Reading an antibody interface with a DUF3791 protein

The target is a DUF3791 domain-containing protein from Bacillota, and the sequence used here may be just one domain of it. The modelled binding site is mostly helical, with a few loop residues, and mixes hydrophobic, polar and charged side chains.

Target sequence: METLNYNFTDSQKESCAVSLMRDAVEELSLREGISYEDALLRFTSSKVYEALFDYDTGIWRESPDYLLNLYDYCIS

Starting antibody Fv: VH: QVQLVQSGAEVKKPGASVKVSCKAFGYTFTDYVIHWVRQAPGQGLEWVGWIAGGVRFSNYAQKFQGRVTMTRDTSISTAYMELSRLRSDDTAVYYCARVPLYKRAPPGFVYWGQGTMVTVSS VL: DIQMTQSPSSVSASVGDRVTIACRASQSISNNLNWYQQRPGKAPQLLIYARSKLGSGVPSRFSGSGSGTDFTLTINSLQPEDFATYYCQQAYGETATFGGGTKLEIK

Structure prediction before any mutation:
């Protein structure tokens, strides 16, 4: 029996990371009262964006709330 | 009930490495960040870096880039700080402190470990 | 990294005095400044966070003020237990740098 980590390809991890980012950026947009596009620009300019797509960090497995919390911690 | 318990004092020679542990009790380890702060005898507080409890994501003070590695083991709620190529001026008490990963401007370091004395001498 | 400068490095005062400790950041940190008290042989304890909010259990004789780059810790009516070392800390962004400390000694 393989663990969830053993069964994930880089393509699958990327799909999870993209979905996670979309959900977190939507929440950021709503919370800050800014456009999705402005929220996306803020997020993709951050260290957390780079870390999200470095799959060894494990961030791709987390929730949108966790990702947004990590983002907030880094830009405070 | 919240408690951070650090490993015991270490005596090292210059050029060696040291790995200090910080075991967390009384809270959900993966919801927090662990900071490391050191204090040389008679000197002030110096921030070393932090690591997230839930993921392999860390940030180090510029001074320690290339010499410090922070890791964690979520299964035993423990954070580690390893400092390599030790020098005599690395002699200090090393503290861990936790901060919640849920606020943009965290409320500061409320819970600290007891400190670990690392002595580097020839 | 953001540099934090504390002054004075030490101050002598008597019980009942009012003491003011200054902290300056090398760039604006808004109100993201914390203050800690440290007694000999112990870990630091949080006094003030977010510039002016009291930590849990901290007496009201402690207060924080300022903004941007210039911050002040004020201790009204010093008590014997207040003789310790005080540190400011910036909490802006992903780093956390401390000031050099201010030792408060009994006169």

Numbering runs sequentially along each chain, not by an antibody scheme. Every structure here, and every gain, loss or lack of change, is a computational estimate rather than a measurement. Each trial alters the current lead, initially the starting design, and is compared with it.

Light-chain E94, in CDR-L3, forms a salt bridge with target K47 and rests against C74. What does the substitution E94D do? The variant is predicted to bind more tightly and becomes the current lead. Aspartate keeps both contacts and also touches target Y73, although heavy-chain N59 loses its hydrogen bond to target K47. Since the charge is unchanged, the shorter side chain probably fits better.

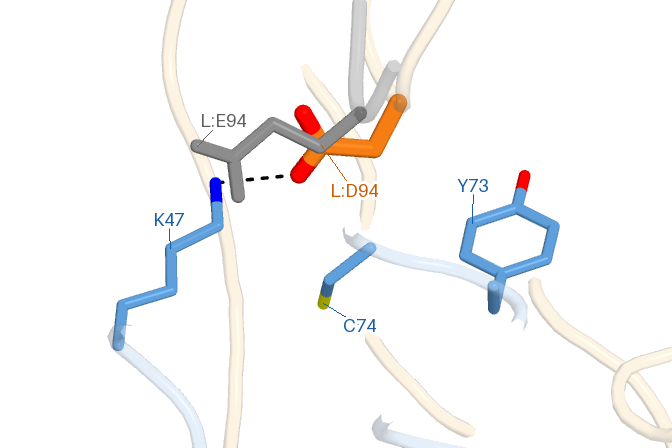
Light-chain E94D is shown with the old side chain in gray, the new one in orange, and target K47, Y73 and C74 in blue. Throughout, dashed lines are the polar contacts of just the one model drawn; a bond that most other predictions lack is treated as absent in the text.

Heavy-chain V33, in CDR-H1, sits against target Y73. How does V33Y fare? Computed binding goes down sharply, and the substitution is dropped. The complex cannot be modelled reliably, so its contacts are unknown, but a tyrosine ring may be too large for the space valine occupies.

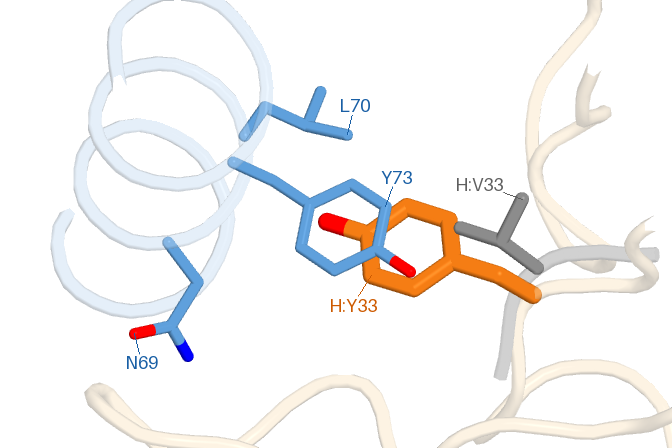
Heavy-chain V33Y is shown with target N69, L70 and Y73.

Heavy-chain R56, in CDR-H2, touches target T57, and their backbones share a hydrogen bond. Light-chain A91, in CDR-L3, has no consistent target contact. What follows from heavy-chain R56M together with light-chain A91N? The pair ranks about the same, and neither is kept. Methionine preserves both interactions with target T57, asparagine gains no lasting contact, and light-chain D94 slips off target Y73. The backbone bond apparently does not need arginine.

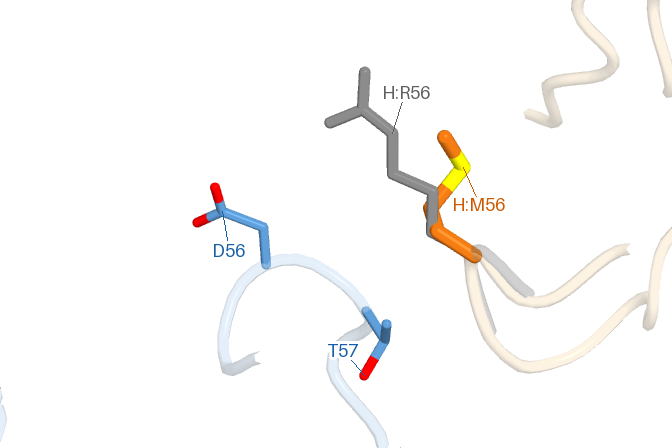
Heavy-chain R56M is shown with target D56 and T57.

Heavy-chain F57, in CDR-H2, nestles among target K47, V48, A51, I59, L70 and C74. What is the effect of F57L? The variant is predicted to bind more weakly, so phenylalanine stays. Leucine reaches only target L70, which heavy-chain V55 now touches too. Although hydrophobic, leucine seems too small to cover this broad, largely nonpolar patch.

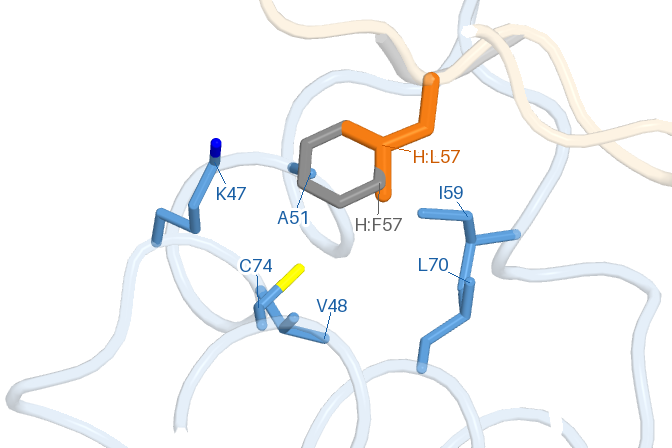
Heavy-chain F57L is shown with target K47, V48, A51, I59, L70 and C74.

Heavy-chain G54, in the same loop, only grazes target E62 and Y66. What happens with G54F? It ranks far worse and is set aside. The ring does lie against both target residues, so the contacts alone do not explain the drop. Glycine may allow a backbone shape or a close approach that phenylalanine hinders.

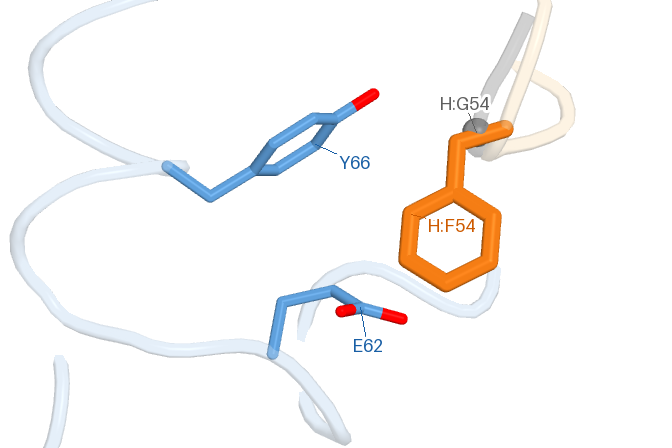
Heavy-chain G54F is shown with target E62 and Y66.

Heavy-chain V55 lies against target I59, E62 and Y66, while heavy-chain R56 pairs with the backbone of target T57. How do V55R and R56K perform together? Computed binding falls steeply, and both are discarded. No dependable arrangement of the complex emerges. A long, charged arginine may suit valine's partly nonpolar site poorly, but the two effects cannot be separated.

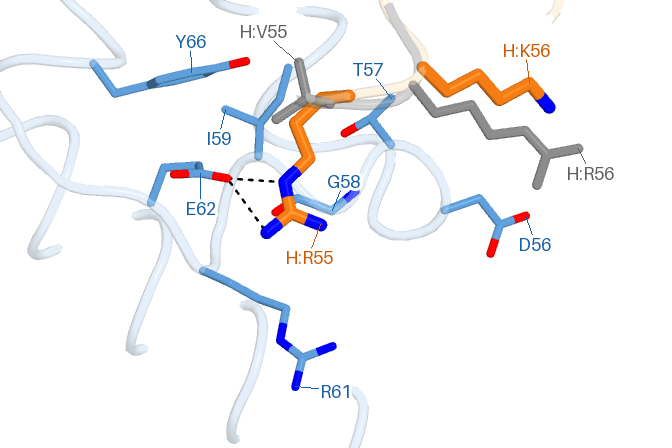
Heavy-chain V55R and R56K are shown with target residues including T57, I59, E62 and Y66.

Neither heavy-chain P107, in CDR-H3, nor light-chain R51, in CDR-L2, keeps a regular contact with the target. What comes of heavy-chain P107R with light-chain R51A? The pair is predicted to stabilize the complex, and both enter the current lead. The new arginine lies against target Y73 and hydrogen-bonds to the backbone of D72 and Y73, while the alanine remains unengaged. Heavy-chain N59 regains its bond to target K47, and light-chain D94 leaves target Y73. The arginine's bonds are a plausible cause, though neither substitution is tested alone.

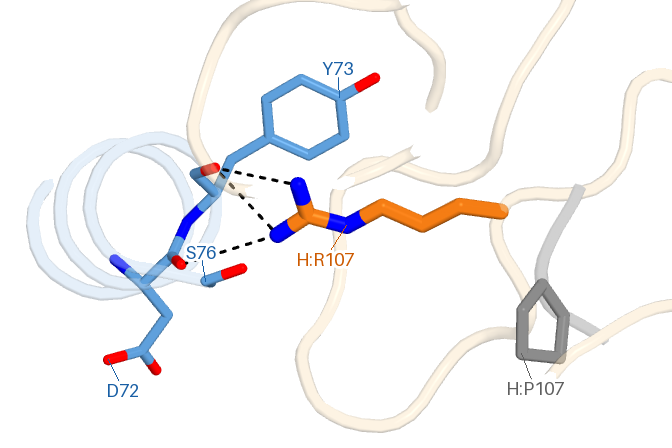
Heavy-chain P107R is shown with target D72, Y73 and S76.

Heavy-chain R107 now engages target D72 and Y73, and light-chain D94 meets target K47 and C74. What if heavy-chain R107I is combined with light-chain D94E? The variant is predicted to bind much more weakly and is not kept. Isoleucine finds no stable contact, and heavy-chain V99 loses target Y73. Glutamate retains the salt bridge to target K47 but leaves C74. New interactions, including a salt bridge from heavy-chain R104 to target D72, evidently do not compensate. Both substitutions may contribute, since isoleucine's side chain cannot donate hydrogen bonds and glutamate ranks below aspartate in the first trial.

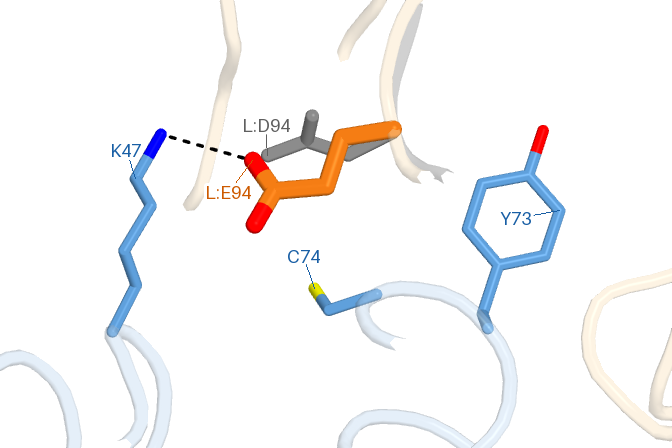
Light-chain D94E is shown with target K47, Y73 and C74.

Heavy-chain L101, in CDR-H3, fits against target Y66, N69, L70 and Y73. Where does L101S rank? It ranks far worse, so leucine stays. The variant's placement on the target is uncertain, but small, polar serine probably leaves this helical face poorly covered.

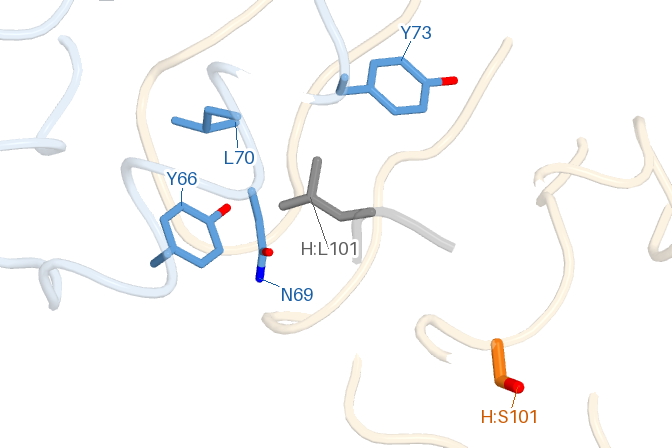
Heavy-chain L101S is laid onto the earlier design's pose, with target Y66, N69, L70 and Y73.

What does heavy-chain V55Q do, given valine's contacts with target I59, E62 and Y66? It is predicted to destabilize the complex greatly and is dropped. Glutamine keeps those neighbors, reaches target G58 and hydrogen-bonds to E62, while heavy-chain R56 stops resting against target T57. The added contacts may not repay the cost of burying a longer, polar side chain, which would also fit the trial containing V55R.

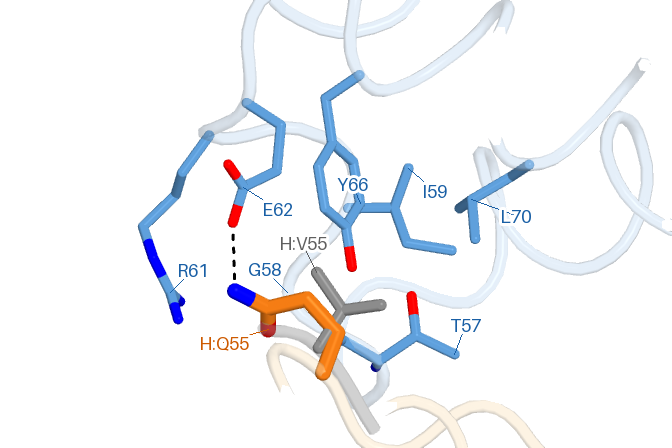
Heavy-chain V55Q is shown with target residues including G58, I59, E62 and Y66.

Heavy-chain V99, in CDR-H3, touches target Y73. Does V99I change anything? Computed binding stays about level, and valine is retained. Isoleucine touches the same tyrosine. Elsewhere, hydrogen bonds to target S76 appear while those from heavy-chain N59 to target K47 and from heavy-chain R107 to target D72 disappear. There seems to be room for the extra carbon, but no net benefit.

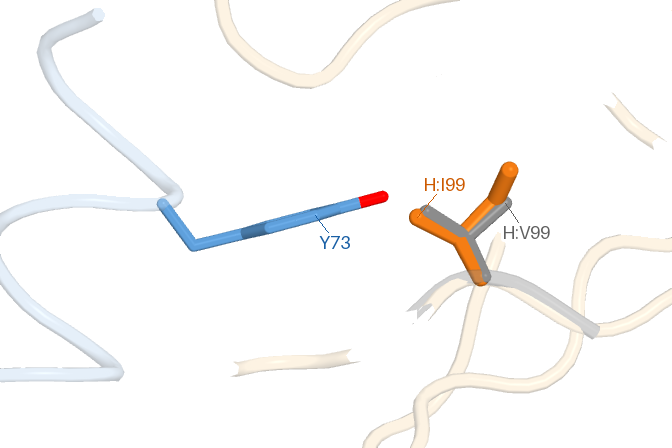
Heavy-chain V99I is shown with target Y73.

Light-chain D94 has its salt bridge with target K47 and its contact with C74. How does D94L compare? It ranks about the same, and aspartate stays. Leucine lies against both residues without a salt bridge, and heavy-chain R107 gains a hydrogen bond to target S76. Leucine and aspartate have similar reach, so fit may matter more here than charge.

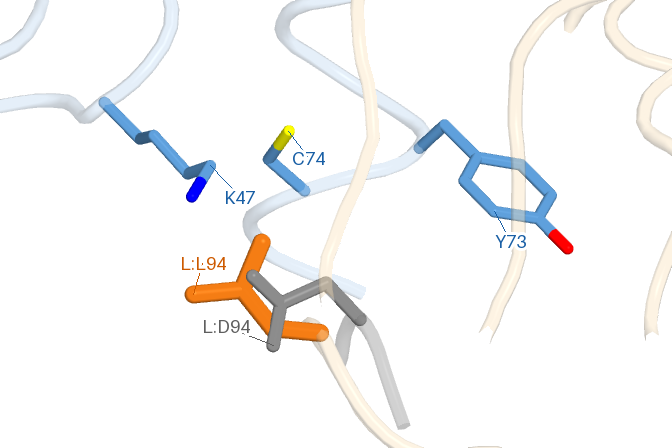
Light-chain D94L is shown with target K47, Y73 and C74.

Heavy-chain R107 bonds to the backbone of target D72 and Y73 and leans on Y73. What is the result of R107K? Computed binding goes up, and lysine joins the current lead. It keeps both interactions with target Y73 but loses the bond to D72. Heavy-chain K103 withdraws from the like-charged target R31, while heavy-chain R104 approaches that residue, forms a salt bridge with target E32 and touches D72. Heavy-chain F57 loses target K47. The gain may come from the rearranged CDR-H3 charges, though the contacts do not settle this.

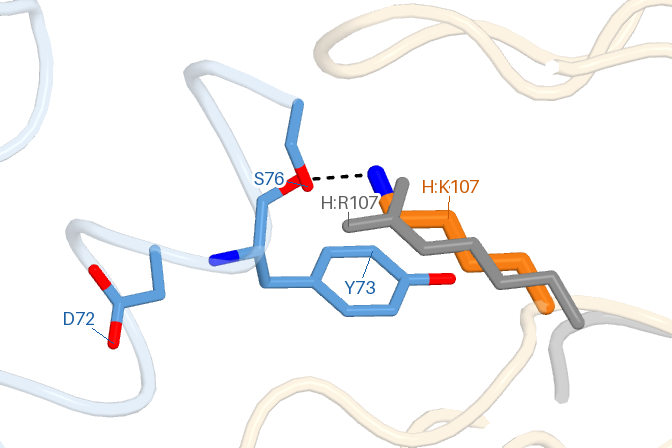
Heavy-chain R107K is shown with target D72, Y73 and S76.

Heavy-chain F57 now covers target V48, A51, I59, L70 and C74. What does F57V bring? The variant ranks worse and is set aside. Valine touches only target T57 and I59, while light-chain D94 trades a backbone bond with target C74 for contact with Y73. As with leucine, the smaller side chain probably leaves too much of the patch uncovered.

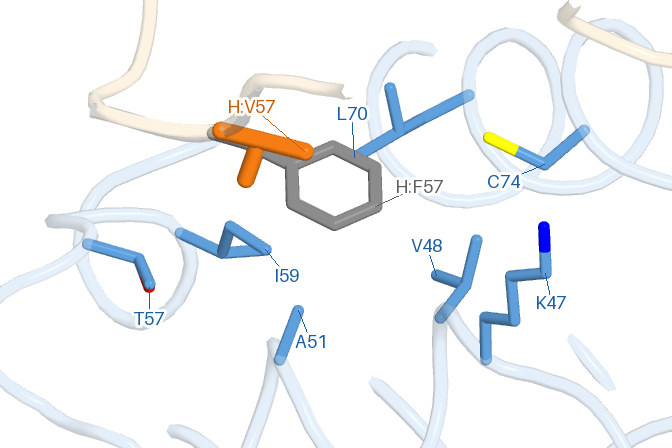
Heavy-chain F57V is shown with target residues including V48, A51, T57, I59, L70 and C74.

Heavy-chain R56 still touches target T57 and bonds to its backbone. How does R56N fare? Predicted binding is essentially unchanged, so arginine remains. Asparagine keeps both interactions, as methionine does, suggesting that the positive charge contributes little.

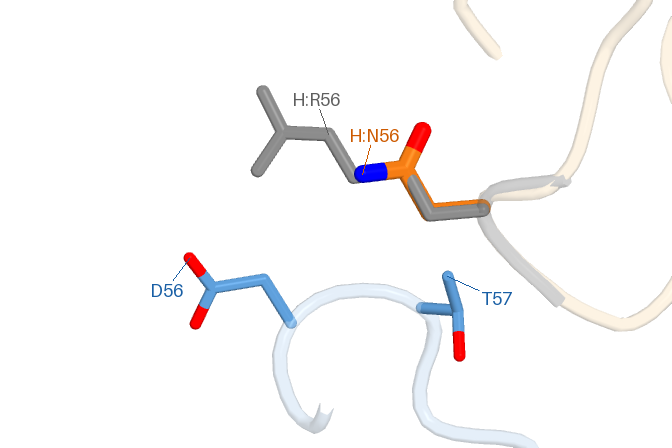
Heavy-chain R56N is shown with target D56 and T57.

Heavy-chain Y102, in CDR-H3, just brushes target N69. What happens with Y102L? It ranks level with the current lead and is not adopted. Leucine makes the same glancing contact. Heavy-chain K103 gains a salt bridge with target E27 and touches L68, while heavy-chain R104 no longer leans on target D72. The ring probably matters little at this edge of the interface.

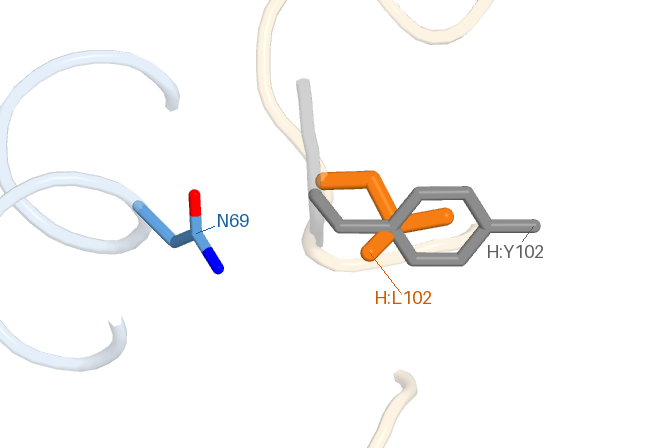
Heavy-chain Y102L is shown with target N69.

Heavy-chain W50, in CDR-H2, lies against target Y73 and C74. What is the effect of W50I? Computed binding holds roughly steady, and tryptophan is kept. Isoleucine retains only target Y73. Heavy-chain F57 exchanges target V48 and I59 for K47, and light-chain D94 loses its backbone bond to target C74. New hydrogen bonds from heavy-chain K107 and light-chain G93 to the backbone of target S76 may offset these losses.

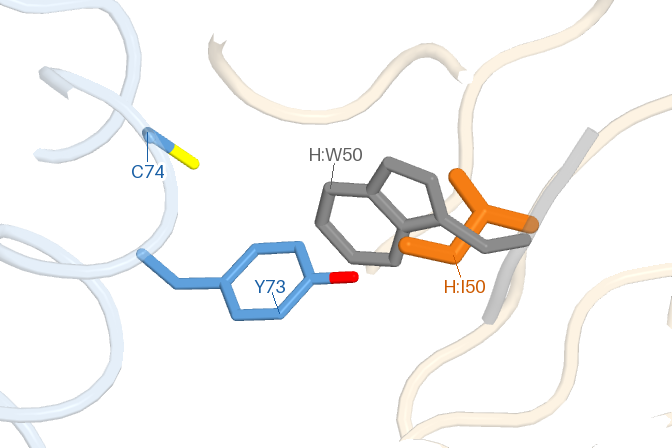
Heavy-chain W50I is shown with target Y73 and C74.

What does heavy-chain R56Y do at the position that touches and hydrogen-bonds to target T57? The variant is predicted to bind far more weakly, so the current lead stands. Its modelled position is too uncertain to assign contacts. Since methionine and asparagine are tolerated, the bulky, rigid ring may be disturbing the backbone pairing.

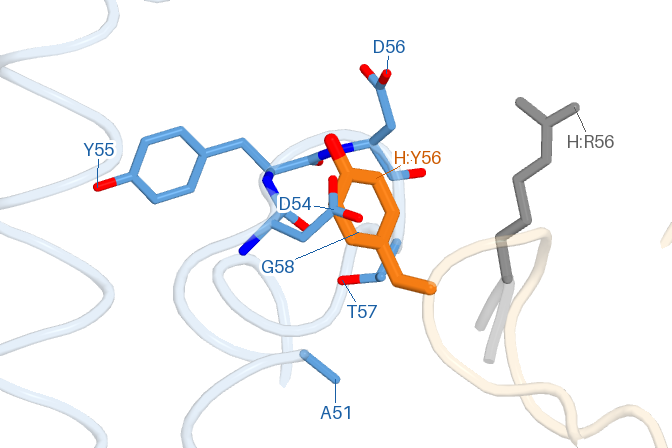
Heavy-chain R56Y is laid onto the earlier design's pose, with target residues including Y55, D56, T57 and G58.

The best design overall carries heavy-chain P107K and light-chain R51A and E94D. It ranks far better than the start, and its interface is predicted with confidence.

Final design: VH: QVQLVQSGAEVKKPGASVKVSCKAFGYTFTDYVIHWVRQAPGQGLEWVGWIAGGVRFSNYAQKFQGRVTMTRDTSISTAYMELSRLRSDDTAVYYCARVPLYKRAPKGFVYWGQGTMVTVSS VL: DIQMTQSPSSVSASVGDRVTIACRASQSISNNLNWYQQRPGKAPQLLIYAASKLGSGVPSRFSGSGSGTDFTLTINSLQPEDFATYYCQQAYGDTATFGGGTKLEIK

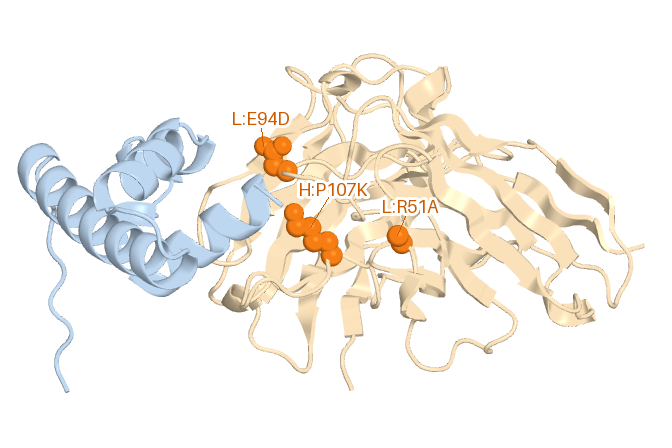
The whole final complex is shown with the target in pale blue, the binder in pale orange, and side chains that differ from the start as orange spheres.

The predictions favor a binder that surrounds target Y73 and covers the nonpolar surface beside it. Heavy-chain V33, W50, V99, L101 and K107 gather around that tyrosine, and heavy-chain H35 hydrogen-bonds to it. On the heavy chain, the favored side chains are a compact hydrophobic one at 33 and 55, glycine at 54, a broad aromatic ring at 57 and leucine at 101.

At heavy-chain 107, the predictions favor a long, positive hydrogen-bond donor that reaches the target backbone, with lysine ahead of arginine. Light-chain A51 accompanies it, with no separate benefit established. At light-chain 94, aspartate ranks above glutamate and about level with leucine. The heavy chain also tolerates isoleucine at 50 or 99, leucine at 102, and methionine or asparagine at 56, where the backbone bond to target T57 persists.

The heavy-chain changes that the predictions disfavor are aromatic bulk at 33, 54 or 56, long polar side chains at 55, smaller aliphatic ones at 57 and a small polar one at 101.